Substitutions in a minibinder against a DjlA N-terminal domain protein

A tyrosine at the end of a helix marks the binding site on the target, a co-chaperone DjlA N-terminal domain-containing protein from a Verrucomicrobiota bacterium. A loop follows it, and a neighbouring helix offers aspartates, valines and an arginine. Every structure and every effect on binding described here is computed, so each is a plausible estimate and none is a measurement.

The target sequence is: MNISNLSEPQRQALLDLLVLGMYSDSKLTLAEDASVQSVLDTFKLESDYERDKYLDASVARVREQAQTADAARAYAVTLAKRFASAEHKRAVYDTLERVLASDDGVSARERGLLSVVKEVFRI

The starting binder, of 78 residues, is: MLDEFLKRAKDFSFEEFKREFREVVAREYPDADRFNLDDRQVRSFFRRLLLLIARGGNLEEMRRAFVDFIEELRRLAQ

A model of the two together, with the target as the first chain:
Amino acid sequence: MNISNLSEPQRQALLDLLVLGMYSDSKLTLAEDASVQSVLDTFKLESDYERDKYLDASVARVREQAQTADAARAYAVTLAKRFASAEHKRAVYDTLERVLASDDGVSARERGLLSVVKEVFRI
Amino acid sequence: MLDEFLKRAKDFSFEEFKREFREVVAREYPDADRFNLDDRQVRSFFRRLLLLIARGGNLEEMRRAFVDFIEELRRLAQ
């Protein structure tokens, strides 16, 4: 599945979903960080500086939108609705699953996020 | 020193955070020179703290996040 042709709002939505899942209350691991960086590689940003700005902007949005569990769920629904084509939905879900399950398995919060997205996508 | 650092973290730029983080680590962990601390790892930890604070994380949770990060760095340095 290919995420390289997502629109700018869709790339931001994918990244925000990743940030919601990875930075919740799970231990941040260096393997998870590398997985996020590999997703950012597909966005063809011009420099490490631009990558950091892009990721920092995502963190800022998530900090603002997802200050409670209910707000986080609502934000995840909003983000998931930015994807329309069946092809993009599968690519996005596969990416989320791969990155979020990349170390010690999938936490309850990560499973909850994946479940919300799967429900919105109807897959 | 650690507590004051953690309480102020939300107000730091990344460069301020990095400088203060390195000072706290050097004071609290005499073996810190053996860690391979690059900017990306420190920035990743900063992001995690900012998100934890935004969710109403308390000082004890921030201390745990700090200790867990140090232990991860220590494991990778073996």
């Amino acid at each position: 599945m290919n995420i390289s042709n997502l629109s700018e709002p869709q790339r931001q939505a994918l990244l925000d979903l990743l940030v919601l899942g990875m930075y919740s209350d799970s231990k941040l691991t260096l393997a998870e960080d590398a997985s996020v960086q590999s997703v950012l590689d597909t966005f063809k940003l011009e420099s490490d500086y631009e990558r950091d700005k892009y990721l920092d902007a995502s963190v800022a949005r998530v900090r603002e939108q997802a200050q409670t569990a209910d707000a986080a769920r609502a934000y995840a629904v909003t983000l998931a609705k930015r994807f329309a084509s069946a092809e993009h939905k599968r690519a996005v879900y596969d990416t989320l699953e791969r990155v979020l399950a990349s170390d010690d398995g999938v936490s309850a919060r990560e499973r909850g996020l994946l479940s919300v997205v799967k429900e919105v996508f109807r897959i | 020193m650690l507590d004051e650092f953690l309480k102020r973290a939300k107000d730091f730029s990344f460069e301020e955070f990095k400088r203060e983080f390195r000072e706290v680590v050097a004071r609290e962990y005499p073996d810190a020179d053996r860690f391979n601390l690059d900017d990306r790892q420190v920035r990743s930890f900063f992001r995690r703290l900012l998100l934890l604070i935004a969710r109403g994380g308390n000082l004890e949770e921030m201390r745990r996040a700090f200790v867990d990060f140090i232990e991860e760095l220590r494991r990778l340095a073996q």

The binder meets the target through its third and fourth helices. Each candidate makes substitutions in the binder and is compared with the baseline, the best design so far, which at first is the starting sequence.

Binder F45 grazes target L28, binder A54 rests on target R63, and binder R55 hydrogen-bonds to the backbone of target S24, close to the like charge of target R109. Do F45->D, A54->N and R55->I make this a better binder? No, a far worse one is predicted, and the baseline stays. The candidate has no reliable placement on the target, so neither new contacts nor a single culprit can be identified.

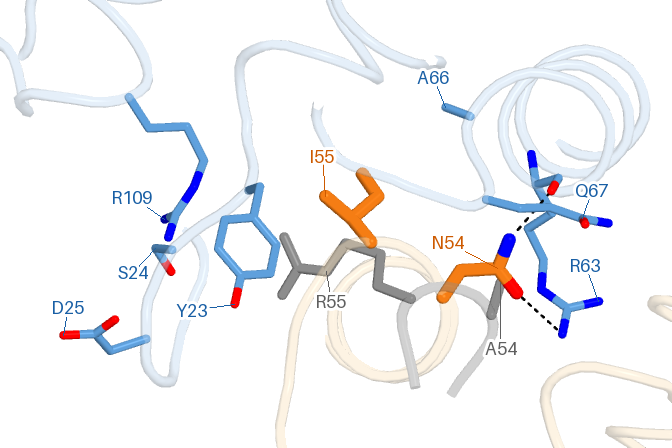
Binder R55->I and A54->N near target S24, R63 and R109, with old side chains gray, new ones orange and target residues blue. Only one of the repeated predictions is pictured each time, with dashes for its possible hydrogen bonds; the discussion ignores those that don't recur across predictions.

Is it true that A54->Y alone, at the alanine resting on target R63, would leave binding unaffected? No, predicted binding would drop sharply, and the alanine stays. No convincing complex forms in the model. An aromatic ring may be too bulky for a position so close to the target helix.

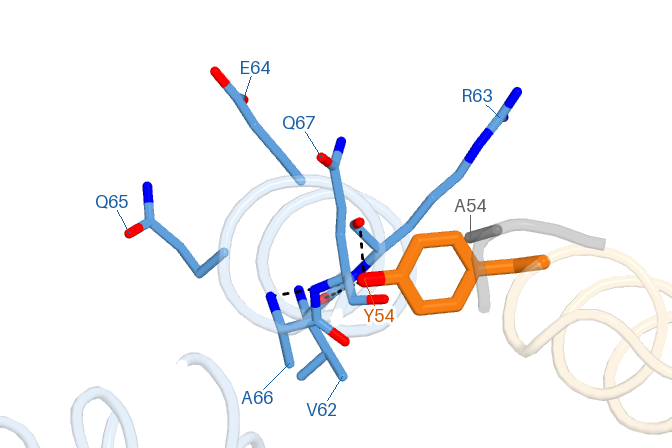
Binder A54->Y beside target V62, R63, A66 and Q67.

Binder R48 lies along target S26, K27 and L28 and hydrogen-bonds to the backbone of that serine. Does R48->D favour binding or disfavour it? It strongly disfavours it in the prediction and is discarded. The binder's position becomes uncertain. A plausible reason is that a short, negatively charged side chain is costly to shield from water against this loop.

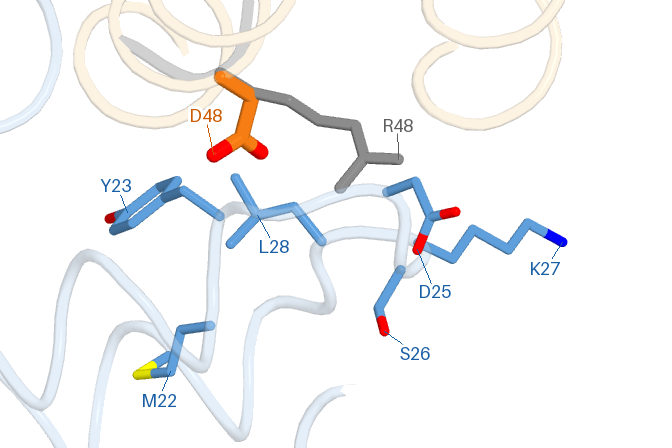
Binder R48->D laid onto the baseline pose, near target Y23, S26, K27 and L28.

Binder R43 forms salt bridges with target D52 and D56, binder R48 follows the loop, and binder L51 nestles among target V19, Y23, V59, V62 and R63. Do R43->G, R48->S and L51->F together rate as positive, negative or null for predicted affinity? Negative, most likely, and by a wide margin, so none is kept. The model finds no dependable arrangement. Charge pairing, loop contact and hydrophobic fit are all altered at once, and their shares cannot be separated.

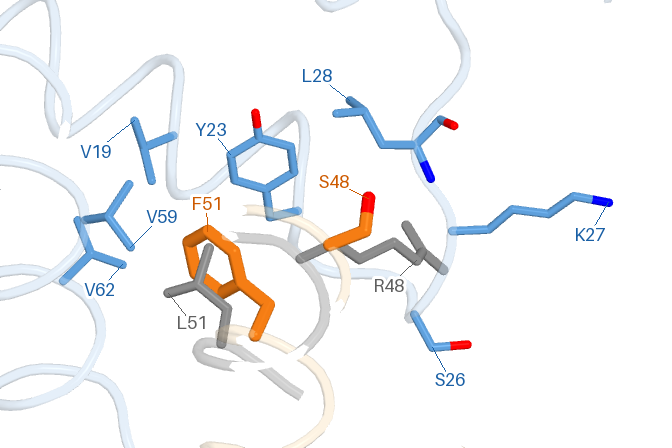
Binder L51->F and R48->S among target V19, Y23, S26, L28, V59 and V62.

Binder A54 touches target R63, while on the binder's fourth helix D68 brushes target K27 and L76 leans on target L30. Do A54->I, D68->E and L76->R make a better binder? No, the prediction is much worse, and the baseline holds. No trustworthy pose emerges. Crowding at position 54 or a charge placed against target L30 could each be responsible.

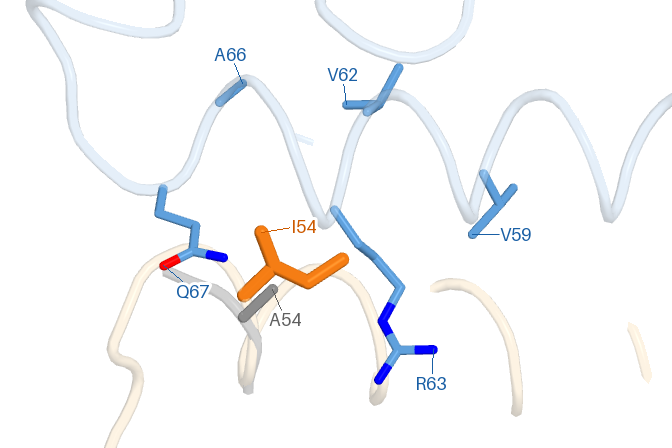
Binder A54->I laid onto the baseline pose, near target V59, V62, R63 and A66.

Is it true that R43->E, at the arginine paired with target D52 and D56, would leave binding unaffected? No, computed binding would fall steeply, so the arginine stays. The binder no longer settles in a definite place. Glutamate presumably turns attraction to these aspartates into repulsion, with nothing else changed to compensate.

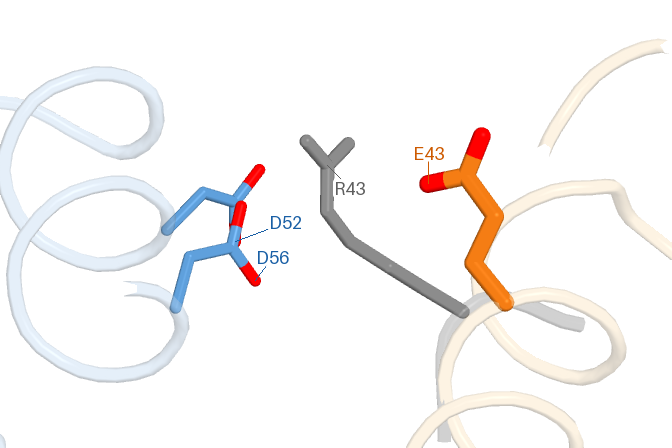
Binder R43->E with target D52 and D56.

Binder R40 touches target Q37 and pairs with target D48, near the like charge of target R51. Binder R43 faces the target's aspartates, and binder R48 its loop. Do R40->H, R43->D and R48->L favour binding or disfavour it? Neither, it seems: predicted binding is about the same, and the baseline is retained.

Binder H40 hydrogen-bonds to target D33 and Q37, binder D43 sits near the like charge of target D52, and binder L48 reaches target Y23 as well as the loop. Binder S44 and R55 gain hydrogen bonds to target Y23, while binder R47 loses its salt bridge to target D52 and binder L51 loses touch with target V19. Gains and losses may be cancelling, so a level result does not show that each substitution is harmless.

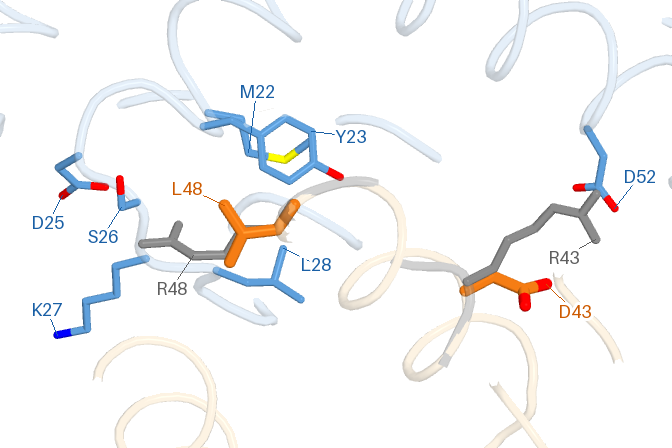
Binder R48->L and R43->D with target Y23, S26, K27, L28 and D52.

How does R43->G alone, at the arginine bridging target D52 and D56, rate for predicted affinity: positive, negative or null? Strongly negative, most likely, and it is dropped. The modelled complex is too uncertain to interpret. Glycine brings no repelling charge, so uncompensated loss of the salt bridges may be enough, though glycine can also loosen a helix.

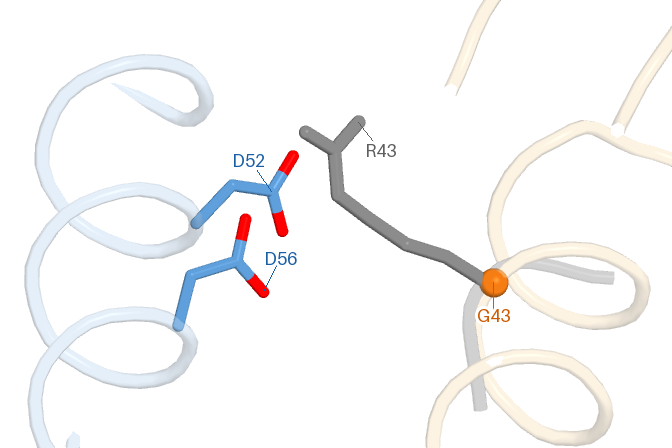
Binder R43->G laid onto the baseline pose, facing target D52 and D56.

Does R48->L alone, at the arginine lying along target S26, K27 and L28, make a better binder? Yes, it is predicted to, and this candidate becomes the baseline. Leucine gives up the hydrogen bond to target S26 but keeps the loop packing and adds target Y23. Binder S44 and F69 now meet target L28, and binder R55 bonds to the backbone of target Y23. A smaller, uncharged side chain seems to let the surfaces settle together. This gain may also have offset the loss of binder R43 in the earlier combination.

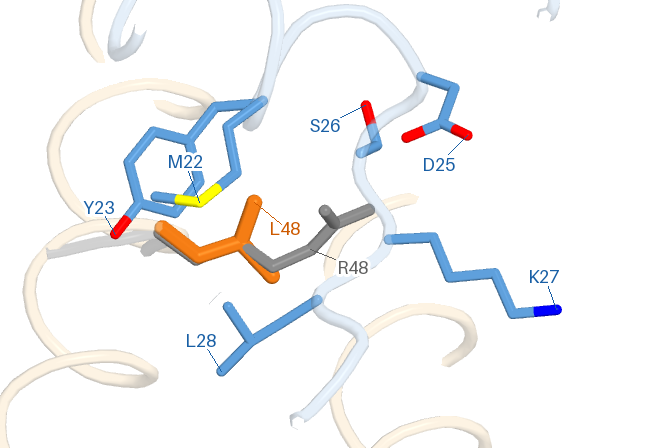
Binder R48->L beside target Y23, S26, K27 and L28.

Binder S44 hydrogen-bonds to target D33 and, like binder F69, touches target L28, while binder A54 still rests on target R63. Is it true that S44->A, A54->S and F69->W would leave binding unaffected? No, predicted binding would rise, and all three enter the baseline.

Binder W69 spans target L28 and L30, binder S54 stays against target R63, and binder A44 only skims the target. Binder E72 gains contact with target T29. Binder R40 loses its salt bridge, and binder Q41 and L48 part from target L30 and K27 respectively. Broader coverage of the target's leucines by tryptophan is an appealing explanation, but no substitution here is tested alone.

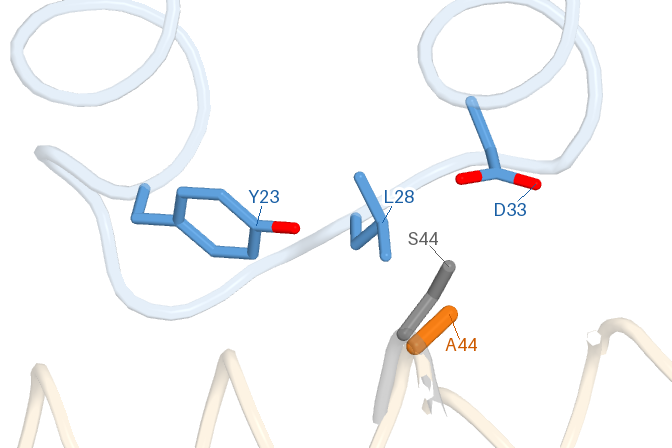
Binder S44->A near target Y23, L28 and D33.

Binder L50 lies against target R63 and makes a backbone hydrogen bond with it. Does L50->R favour binding or disfavour it? It is expected to disfavour it heavily, and the leucine stays. The model cannot place the binder with confidence. Setting one arginine against another probably replaces useful packing with repulsion.

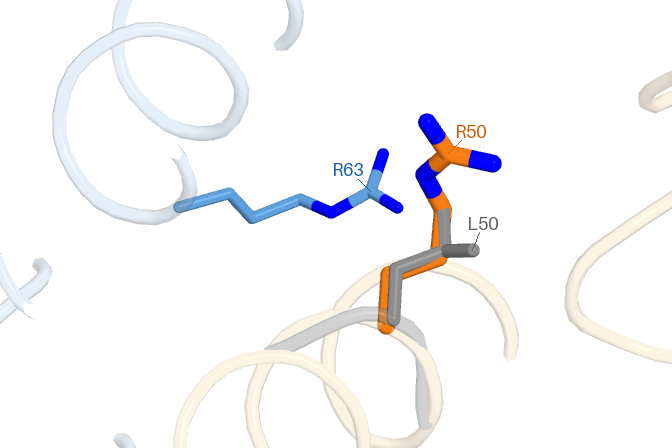
Binder L50->R laid onto the baseline pose, next to target R63.

Binder L50 contacts target R63, binder L52 contacts target S26, and binder E72 lies on target T29 and L30, bonding to the latter's backbone. Are L50->W, L52->S and E72->I positive, negative or null for predicted affinity? Very negative, most likely, and the baseline is unchanged. There is no credible pose to inspect. Tryptophan adds bulk, serine removes nonpolar surface and isoleucine cannot make a side-chain hydrogen bond, so any of them might contribute.

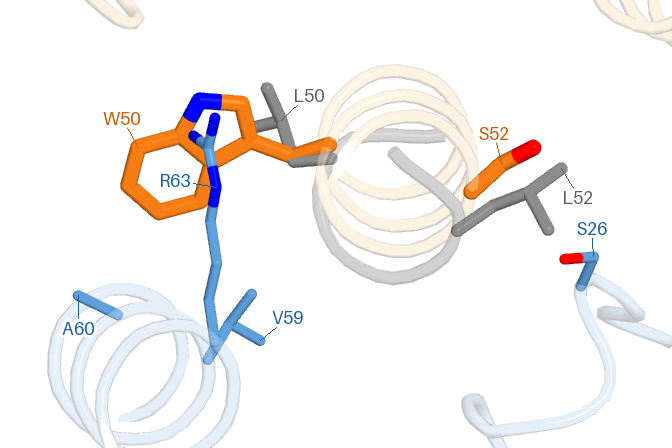
Binder L50->W and L52->S with target S26, V59, A60 and R63.

Binder R43 pairs with target D52 and D56, binder L51 sits among the target's valines and Y23, and binder S54 touches target R63. Do R43->H, L51->W and S54->T make a better binder? No, a far worse one in the model, and they are set aside.

Binder H43 hydrogen-bonds to target D56 but makes no salt bridge, and binder W51 misses target V19. Binder T54 still touches target R63, whereas binder L50 stops packing there. Contacts regained by binder R40 and Q41 evidently fall short of compensating. The large ring may seat less deeply than leucine, although the lost charge or the branched threonine could matter as much.

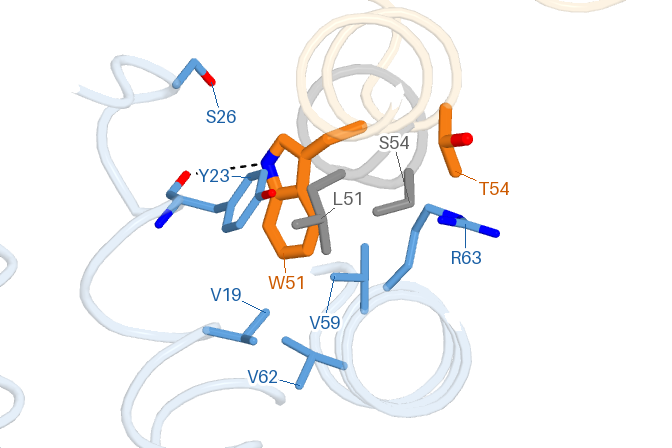
Binder L51->W and S54->T among target V19, Y23, V59, V62 and R63.

Is it true that E72->Q, at the glutamate lying on target T29 and L30 and bonded to the latter's backbone, would leave binding unaffected? No, modelled binding would rise, and the glutamine joins the baseline. It keeps those contacts and adds a hydrogen bond to the backbone of target L28, while binder R55 gains one to the backbone of target S24. An amide can both donate and accept hydrogen bonds, which probably suits exposed backbone better than a carboxylate that only accepts.

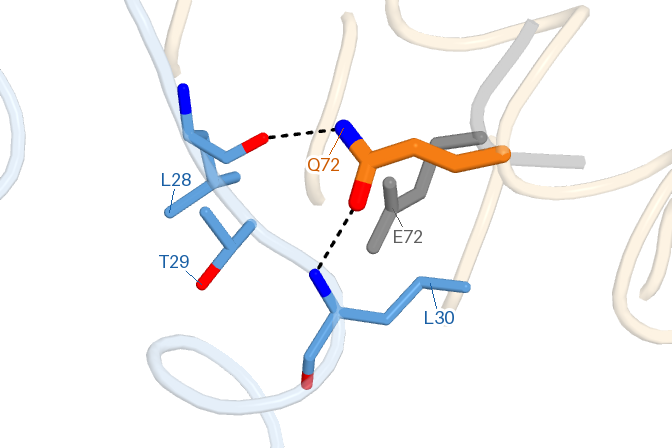
Binder E72->Q against target L28, T29 and L30.

Does S54->Y, at the serine resting on target R63, favour binding or disfavour it? It disfavours it greatly, by prediction, and the serine stays. Tyrosine still touches target R63, but binder L50 loses both its packing and its backbone hydrogen bond there, and binder L51 withdraws from target V19. The ring appears to prop the helices apart, in keeping with A54->Y.

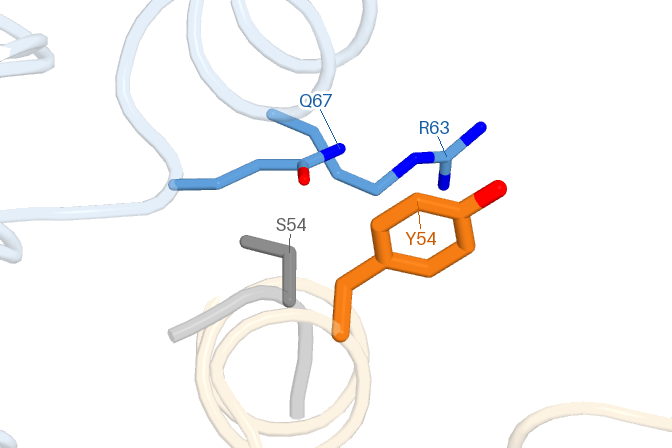
Binder S54->Y beside target R63 and Q67.

Binder L48 sits against target Y23, S26 and L28. Does L48->N rate as positive, negative or null for predicted affinity? Null, most likely, so the baseline keeps leucine. Asparagine holds on to target Y23 and L28 and lets go of target S26. Since a polar residue does about as well, the benefit of R48->L may come from moderate size and lack of charge more than from hydrophobicity.

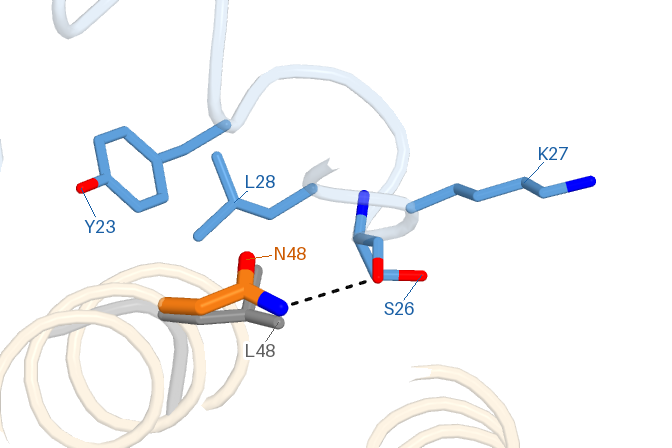
Binder L48->N near target Y23, S26, K27 and L28.

The best design overall carries S44->A, R48->L, A54->S, F69->W and E72->Q, and is predicted to bind far better than the start.

Its sequence is: MLDEFLKRAKDFSFEEFKREFREVVAREYPDADRFNLDDRQVRAFFRLLLLLISRGGNLEEMRRAFVDWIEQLRRLAQ

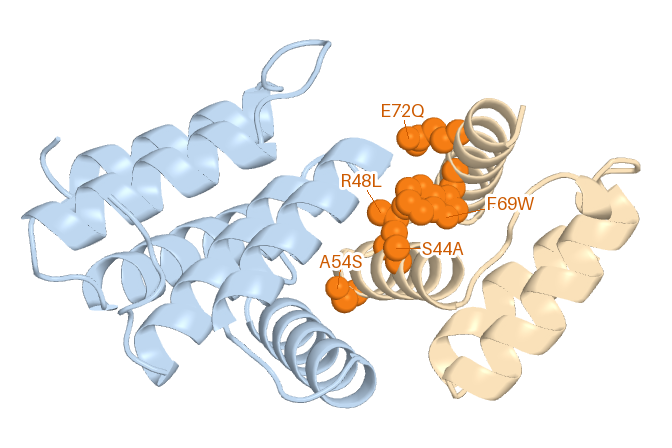
The whole final complex, with the target pale blue, the binder pale orange and the side chains that differ from the start as orange spheres.

Against this target, the predictions favour a binder helix with arginines at 43 and 47 facing target D52 and D56, and a leucine at 51 among target V19, Y23, V59 and V62. Beside target Y23 and L28, binder position 48 does best with a medium-sized, uncharged residue, either leucine or asparagine. Around target R63, the favoured arrangement is leucine at binder position 50 and a small residue, alanine or serine, at 54. Exposed target backbone is met by binder R55, at target Y23 and S24, and by binder Q72, at target L28 and L30. Binder W69, L73 and L76 cover target L30 with nonpolar surface.

The predictions disfavour aspartate at binder position 48, arginine at 50, tyrosine at 54, and removal of binder R43 without a gain elsewhere. Aromatic residues at binder position 51 also look risky, though they appear only alongside other substitutions.